# Computed edits to a minibinder against a Bacillaceae transposase

The target is a transposase from Bacillaceae, possibly a single domain of it.

Target sequence: MSKLTELYKQAETLNDEIPGELAKKIRVYAEIMQVLGRYHAAAINDYGQAYSARKMAFAQAVIDTPGTGVVKEAQAEIACNPLRMKEAEAEADKERWRNAKESTAEIINALKKQLETLQMEYNNAGK

Starting minibinder, 64 residues: MDDLEKIAARLSELPPSEQADRAREAFRRLARFIQNPDNNGDSPEIIRLGDEFDDALYAAFLKE

Co-folded model of the target and the binder:
Amino acid sequence: MSKLTELYKQAETLNDEIPGELAKKIRVYAEIMQVLGRYHAAAINDYGQAYSARKMAFAQAVIDTPGTGVVKEAQAEIACNPLRMKEAEAEADKERWRNAKESTAEIINALKKQLETLQMEYNNAGK
Amino acid sequence: MDDLEKIAARLSELPPSEQADRAREAFRRLARFIQNPDNNGDSPEIIRLGDEFDDALYAAFLKE
Repeated sequence: MSKLTELYKQAETLNDEIPGELAKKIRVYAEIMQVLGRYHAAAINDYGQAYSARKMAFAQAVIDTPGTGVVKEAQAEIACNPLRMKEAEAEADKERWRNAKESTAEIINALKKQLETLQMEYNNAGK
Repeated sequence: MDDLEKIAARLSELPPSEQADRAREAFRRLARFIQNPDNNGDSPEIIRLGDEFDDALYAAFLKE
């Protein structure tokens, strides 16, 4: 079970209608955001490596292939195609974790506003 | 010999020309940057250097 999955399960067990539990849920989402941040940073790094690898493979094929520019370019595209697939996958991962991190920040903001509202309601009910 | 050394060696074999000088310089800048693993996360700079190398590669090898 991944750390992220464990954290989402923790958040699901907490009652949004009880201020103490909602405060704890906000802290669990802050931990989730830290994990997503690490995943996003790793994905950015993976993308840079995939981009660089594709560039090197393309250049090597261009340099090594005899013939016209058309022949060189055709061979280079063939040679680097698997690396283009890896690069696209890495780019998709980079965007996936960026989006998850941004969405989680919005959830945290919404929960903070809800907590403020609930604390006002509890104070009023106690009177 | 790693891929960067192979490419550098092949570029050094080019006859003197403005295109050859441009290709060697663009490659040198890109290779130096990506040899530091800490730079892999700087996507804008890697892409800028990569695009400059693409342009130089085209001029030196693909224009015809």

Every structure and every outcome below is a structure prediction model's view of the interface, not a laboratory measurement.

## 1. R10N/L62Q

This variant edits both ends of the binder. In helix 1, R10 packs on target I63, hydrogen-bonds to that residue's backbone and forms a salt bridge with target D64. In helix 3, L62 packs on target V62, G69, K72 and E73.

R10N/L62Q is likely a severe setback, and the starting design stays the best so far. The model does not settle on a placement for the variant, so no new contacts can be read. A plausible reason is chemical: asparagine has no positive charge to pair with D64, and glutamine is more polar than leucine.

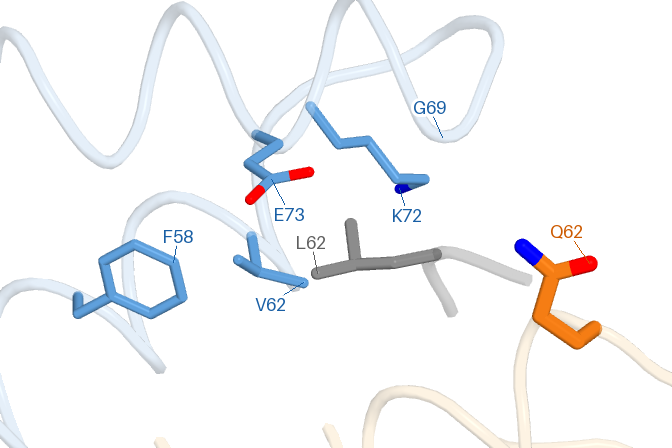
Close-up of L62Q laid onto the earlier design's pose, with the old side chain gray, the new one orange and target residues F58, V62, G69, K72 and E73 blue. These views use one predicted model apiece and draw its polar contacts as dashes; the text follows the consensus of the predictions, so the two can differ.

## 2. F27W/L57K

F27, in helix 2, packs on target M56. L57, in helix 3, packs on target F58, A59 and V62. The variant enlarges the first side chain and gives the second a positive charge.

Re: F27W/L57K on this binder, it is predicted to bind the target far more loosely, so neither edit is kept. Its placement is too uncertain to show what W27 or K57 touches. The likeliest problem is lysine's charge, which suits a largely nonpolar patch poorly, though the pair cannot show how much F27W contributes.

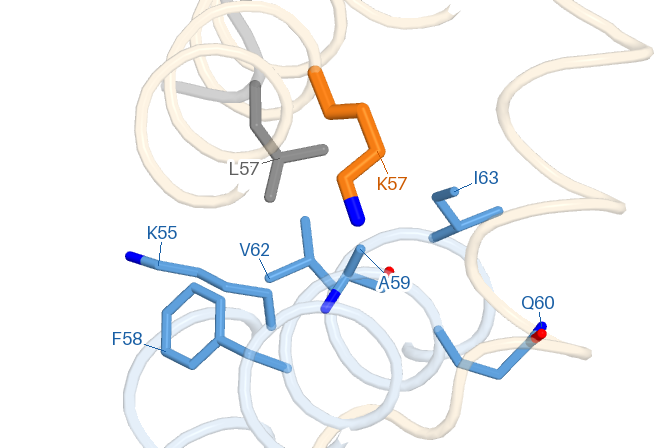
Close-up of L57K laid onto the earlier design's pose, with target residues K55, F58, A59, Q60, V62 and I63.

## 3. L57K/F61M

L57K returns with a different partner. L57 still packs on target F58, A59 and V62 in the best design so far; F61, one turn further along helix 3, packs on target V62 and I63.

Due to L57K/F61M, the interaction is predicted to be badly undermined, and the starting design remains the reference. Again the model offers no dependable placement. Lysine's charge is the common thread with the previous variant, but F61M also removes an aromatic ring, and the two effects are not separated.

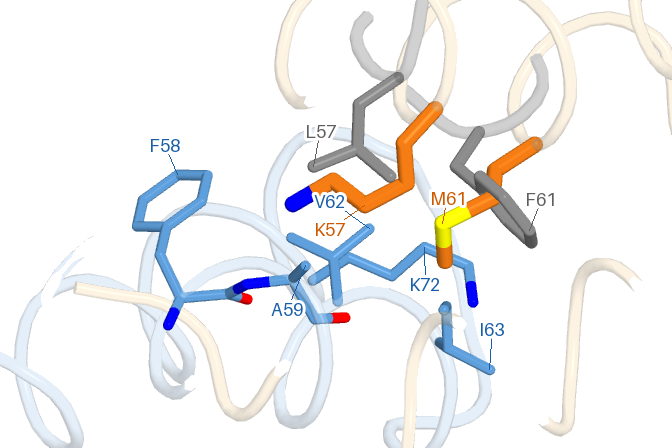
Close-up of F61M and L57K laid onto the earlier design's pose, with target residues F58, A59, V62, I63 and K72.

## 4. G41S/S43A

These edits sit where the loop runs into helix 3. G41 makes only slight contact with target I44 and N45, while S43 packs on target Y47.

By the model's reckoning, the G41S/S43A variant is a far weaker binder than the best design so far, and it is set aside. Yet the edited residues keep their contacts: S41 still grazes I44 and N45, and A43 still packs on Y47. Nearby, binder I47 gains packing on Y47, while I34 loses target S52 and N40 loses target Q49. These modest shifts do not explain so large a predicted drop.

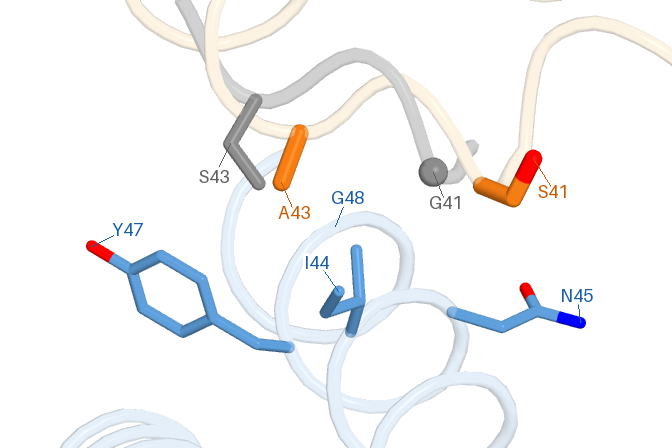
Close-up of S43A and G41S, with target residues I44, N45, Y47 and G48.

## 5. I7S/R10Y

Both edits fall in helix 1. I7 packs on target M56; R10 packs on I63, hydrogen-bonds to its backbone and pairs with D64.

I7S/R10Y is likely a severe setback, leaving the starting design in place. No reliable pose emerges, so the new contacts are unknown. The variant swaps a greasy side chain for a small polar one and removes the positive charge facing D64. Either loss could matter, and the result does not divide the blame.

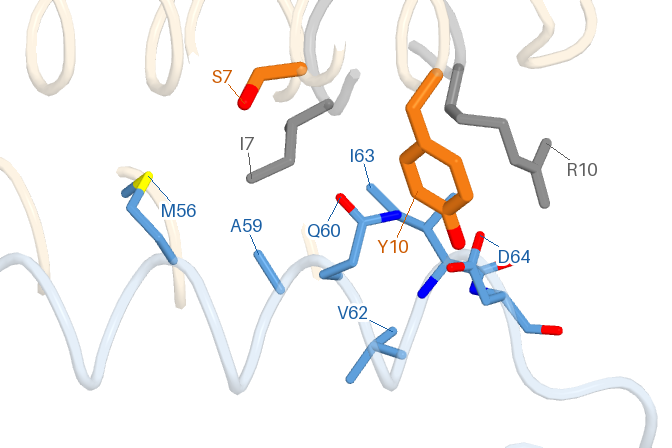
Close-up of R10Y and I7S laid onto the earlier design's pose, with target residues M56, A59, Q60, V62, I63 and D64.

## 6. D3E/F27Y

D3, near the start of helix 1, only grazes target Q60. F27, in helix 2, packs on target M56. D3E keeps the negative charge on a longer side chain; F27Y keeps the ring and adds a hydroxyl.

Re: D3E/F27Y on this binder, it is predicted to bind the target far more loosely, and neither edit is carried forward. The model cannot place the variant with confidence. Tyrosine's added polarity beside M56 is a possible reason, but D3E changes at the same time.

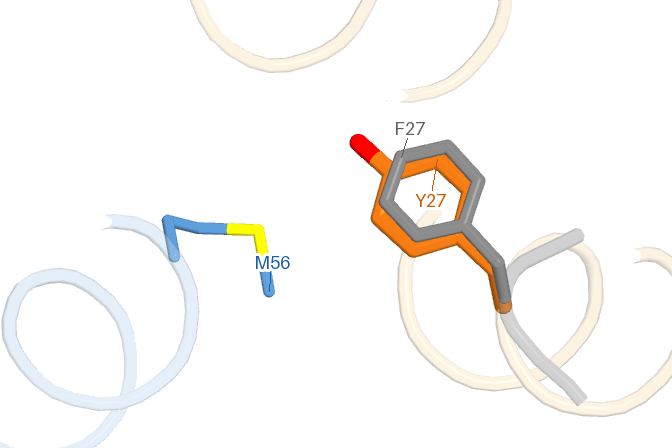
Close-up of F27Y, with target residue M56.

## 7. K6E/F27V

K6, in helix 1, has slight contact with target Q60. F27 again starts from its packing on target M56. Here K6E reverses a charge, and F27V replaces an aromatic ring with a small branched side chain.

Due to K6E/F27V, the interaction is predicted to be badly undermined, so the starting design stands. The predicted placement is not firm enough to reveal new contacts. Valine is smaller than phenylalanine and may fill the space beside M56 less well, though the charge reversal could also contribute.

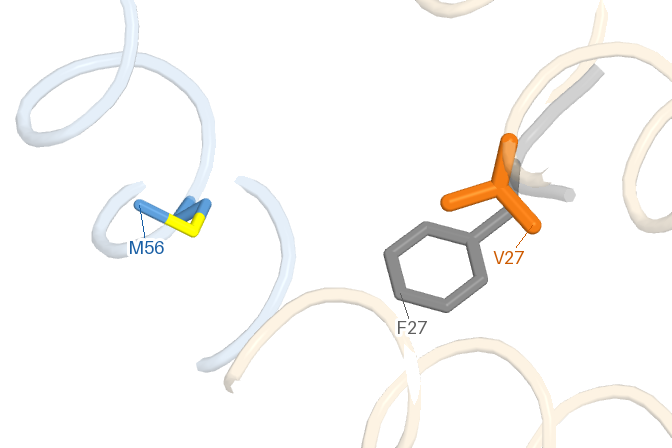
Close-up of F27V, with target residue M56.

## 8. S43T/F61Y

Both edits lie in helix 3. S43 packs on target Y47, and F61 packs on target V62 and I63. Threonine keeps serine's hydroxyl and adds a methyl; tyrosine keeps the aromatic ring and adds a hydroxyl.

By the model's reckoning, the S43T/F61Y variant is a stronger binder than the best design so far. Both edits are carried forward.

T43 now hydrogen-bonds to the backbones of target I44 and G48 and packs on Y47 and G48, while Y61 keeps F61's contacts. Elsewhere, the backbones of G41 and D51 hydrogen-bond to target N45 and Y51, and I47 gains Y47. Contacts from L11 to I63, I34 to S52 and N40 to Q49 disappear. The new bonds at T43 are a likely help, but the edits are not tested apart.

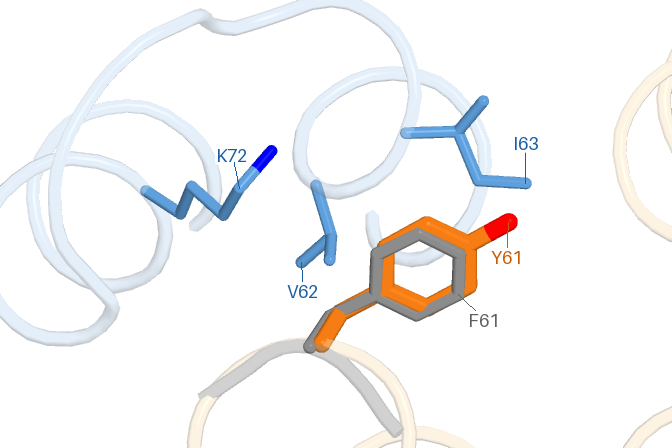
Close-up of F61Y, with target residues V62, I63 and K72.

## 9. I7V/L57M

In the best design so far, I7 packs on target M56 and L57 packs on target F58, A59 and V62. Both replacements remain nonpolar.

I7V/L57M is likely a severe setback, and the S43T/F61Y design is retained. V7 merely grazes M56 and I63. M57 packs on A59, V62 and I63 but no longer on F58. F53 gains packing on M56, while T43 loses both hydrogen bonds and its packing on G48. Valine's smaller size may explain the weaker hold on M56; the changes at T43 are harder to trace to either edit.

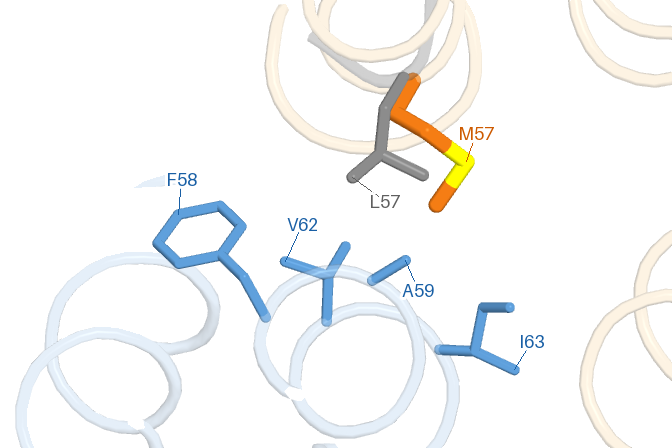
Close-up of L57M, with target residues F58, A59, V62 and I63.

## 10. I7V/R10K

I7V appears again, now beside R10K. I7 packs on target M56; R10 packs on I63, hydrogen-bonds to its backbone and forms the salt bridge with D64.

Re: I7V/R10K on this binder, it is predicted to bind the target far more loosely, and the best design is unchanged. V7 packs on target Q60 instead of M56. K10 keeps only the packing on I63. Lysine carries arginine's positive charge, so charge alone is not enough here; arginine's greater capacity for hydrogen bonding may matter too.

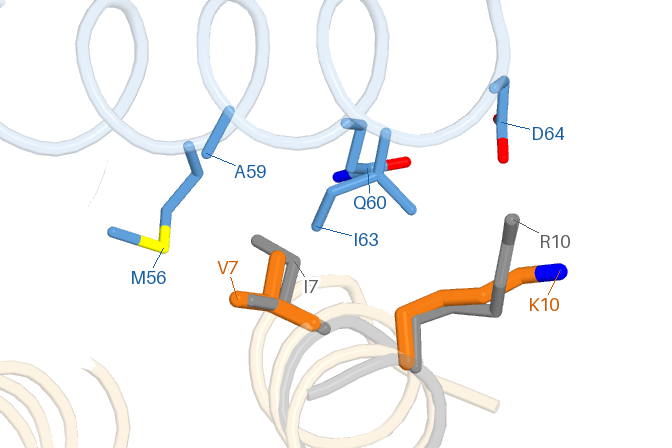
Close-up of R10K and I7V, with target residues M56, A59, Q60, I63 and D64.

## 11. I46A/L57G

Two nonpolar side chains in helix 3 are cut back. I46 packs on target Y51, and L57 packs on target F58, A59 and V62.

Due to I46A/L57G, the interaction is predicted to be badly undermined, and both original residues stay. The model gives no trustworthy placement for the shortened side chains. The simplest inference is lost nonpolar bulk: alanine leaves little of isoleucine, and glycine has no side chain to replace leucine's.

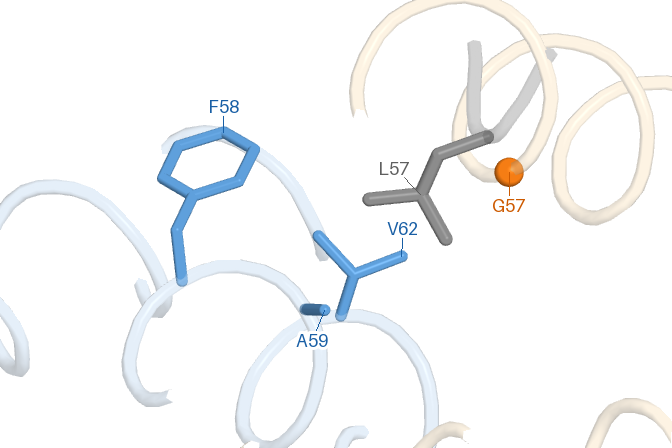
Close-up of L57G laid onto the earlier design's pose, with target residues F58, A59 and V62.

## 12. F27K/G41S

F27 packs on target M56 from helix 2. In the loop, G41 now has a backbone hydrogen bond to target N45. The edits place a charged side chain at 27 and a small polar one at 41.

By the model's reckoning, the F27K/G41S variant is a far weaker binder than the best design so far, which remains S43T/F61Y. Neither new residue can be placed reliably. Lysine's charge is a poor match for the nonpolar contact with M56, while the part played by G41S stays unclear.

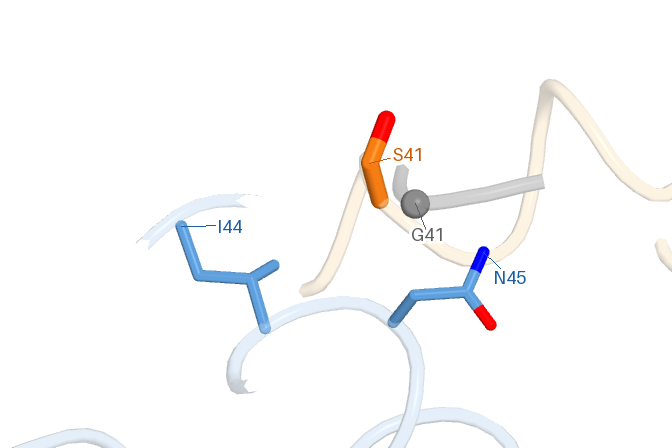
Close-up of G41S, with target residues I44 and N45.

## 13. G50A/D54E

Both positions are in helix 3. G50 lightly touches target Y51 and K55; D54 packs on K55 and forms a salt bridge with it.

G50A/D54E is likely a setback, a plain one, and neither edit is kept. A50 packs on Y51 and K55, and E54 preserves the packing and salt bridge. D51 gains packing on Y51, and L57 gains I63. Against that, T43 loses its bond to G48's backbone, I46 its packing on Y51, and I47 its backbone hydrogen bond to Y51. Alanine's extra bulk may disturb this close contact, but D54E cannot be excluded.

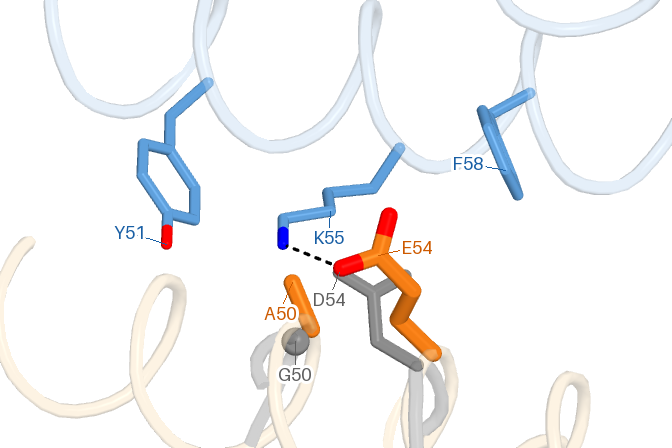
Close-up of D54E and G50A, with target residues Y51, K55 and F58.

## 14. D3E/Y58R

D3E returns without a change at F27. D3 only grazes target Q60, and Y58, in helix 3, has no lasting contact with the target.

Re: D3E/Y58R on this binder, it is predicted to bind the target more tightly. Both edits join S43T/F61Y in the new best design.

E3 packs on target M56. R58 packs on target F58 and forms salt bridges with E73 and E77. F53 also gains M56, and L57 gains I63. Arginine's positive charge suits the two glutamates, a likely reason for the gain, although D3E's share is not isolated.

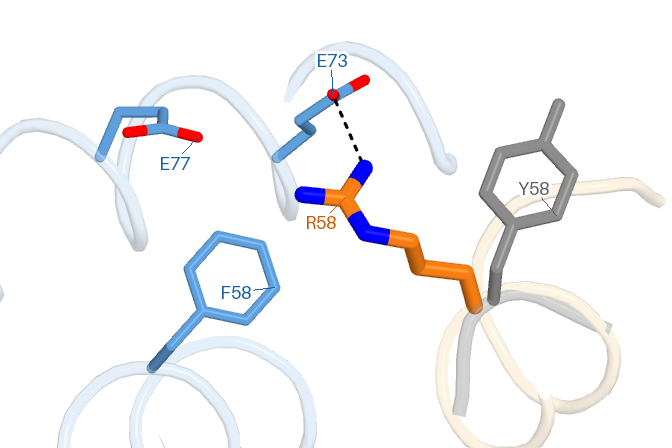
Close-up of Y58R, with target residues F58, E73 and E77.

## 15. I7K/I47F

I7, in helix 1, packs on target M56. I47, in helix 3, packs on target Y47 and Y51, and its backbone hydrogen-bonds to Y51.

Due to I7K/I47F, the interaction is predicted to be badly undermined, so the best design keeps both isoleucines. The variant's contacts cannot be read with confidence. Lysine brings charge to a nonpolar contact, while phenylalanine is bulkier than isoleucine; either could be at fault.

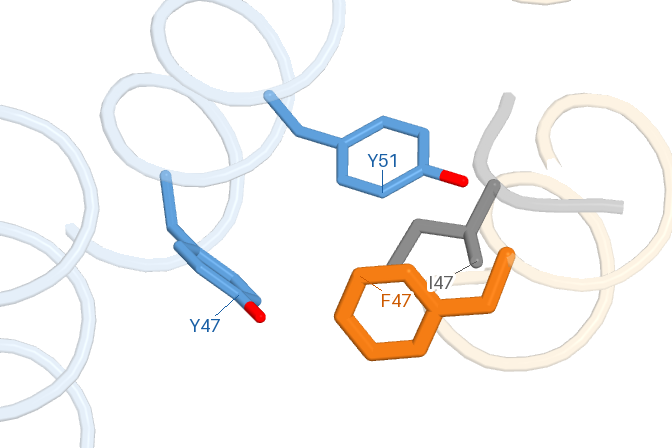
Close-up of I47F, with target residues Y47 and Y51.

## 16. G50M/L57A

G50 lightly touches target Y51 and K55. L57 now packs on target F58, A59, V62 and I63.

By the model's reckoning, the G50M/L57A variant is a far weaker binder than the best design so far, and it is dropped. M50 packs on target S52, K55 and M56, and D51 gains packing on Y51 and a salt bridge with K55. But A57 holds no lasting contact, and E3, L4 and F27 all lose M56. Alanine is probably too small to replace leucine; the new contacts do not make up for the losses.

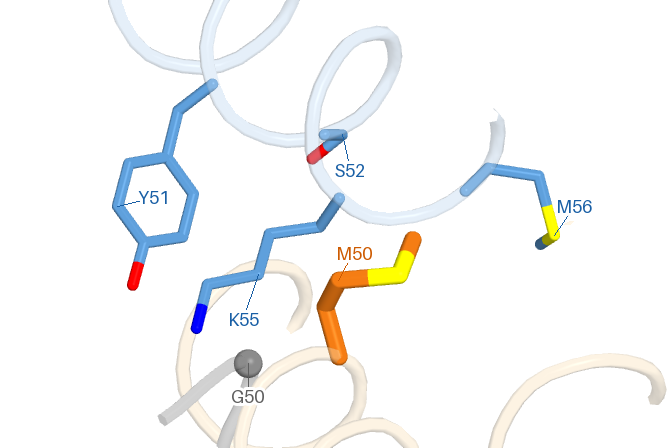
Close-up of G50M, with target residues Y51, S52, K55 and M56.

## 17. I7K/G50H

I7 packs on target M56, and G50 has its slight contact with target Y51 and K55. The edits introduce a charged side chain and an aromatic, polar one.

I7K/G50H is likely a wash, and the best design is left unchanged. The binder adopts a different predicted pose. There, H50 hydrogen-bonds to target S2, T5 and Y39 and packs on L4 and Y39, while K7 has no steady contact. Histidine's ability to both hydrogen-bond and pack may help support this alternative, but the result does not show that either edit suits the original site.

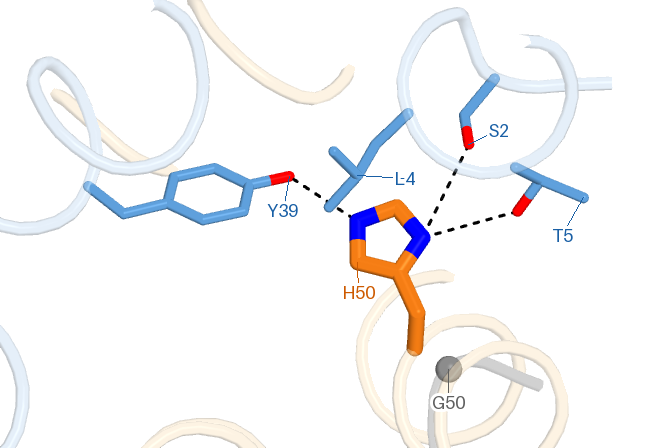
Close-up of G50H with the old binder laid onto the new pose, showing target residues S2, L4, T5 and Y39.

## The final design and what this target wants

The overall best is the design carrying D3E, S43T, Y58R and F61Y, predicted to bind far better than the start.

Final sequence: MDELEKIAARLSELPPSEQADRAREAFRRLARFIQNPDNNGDTPEIIRLGDEFDDALRAAYLKE

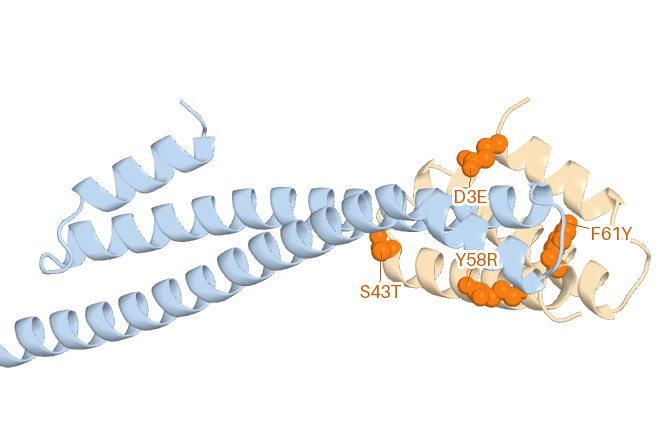
The whole final complex, with the target pale blue, the binder pale orange and the side chains that differ from the start shown as orange spheres.

The predictions favor a nonpolar face around target M56, built from binder L4, I7, F27 and L30. At 27, tryptophan, tyrosine, valine and lysine all accompany large losses, so phenylalanine is the safest choice. I7 also looks worth keeping, though its replacements were always paired with other edits, and lysine there came out even only in a different pose.

Along helix 3, L57 should stay a leucine: lysine, methionine, glycine and alanine all coincide with large losses. I46 and I47 supply nonpolar contact at target Y51. Position 61 favors an aromatic ring, with tyrosine in the improved design, and position 43 favors threonine, whose side chain reaches the backbones of I44 and G48.

Charge pays where it has a partner. R10 faces target D64, R58 faces E73 and E77, and D54 faces K55. Lysine is a doubtful substitute for R10.

The predictions advise against charge in the nonpolar contacts, against trimming the large side chains there, and against adding alanine or methionine at G50. G41 is best left alone, with less certainty. Since every variant joins two edits, these remain leanings rather than isolated effects.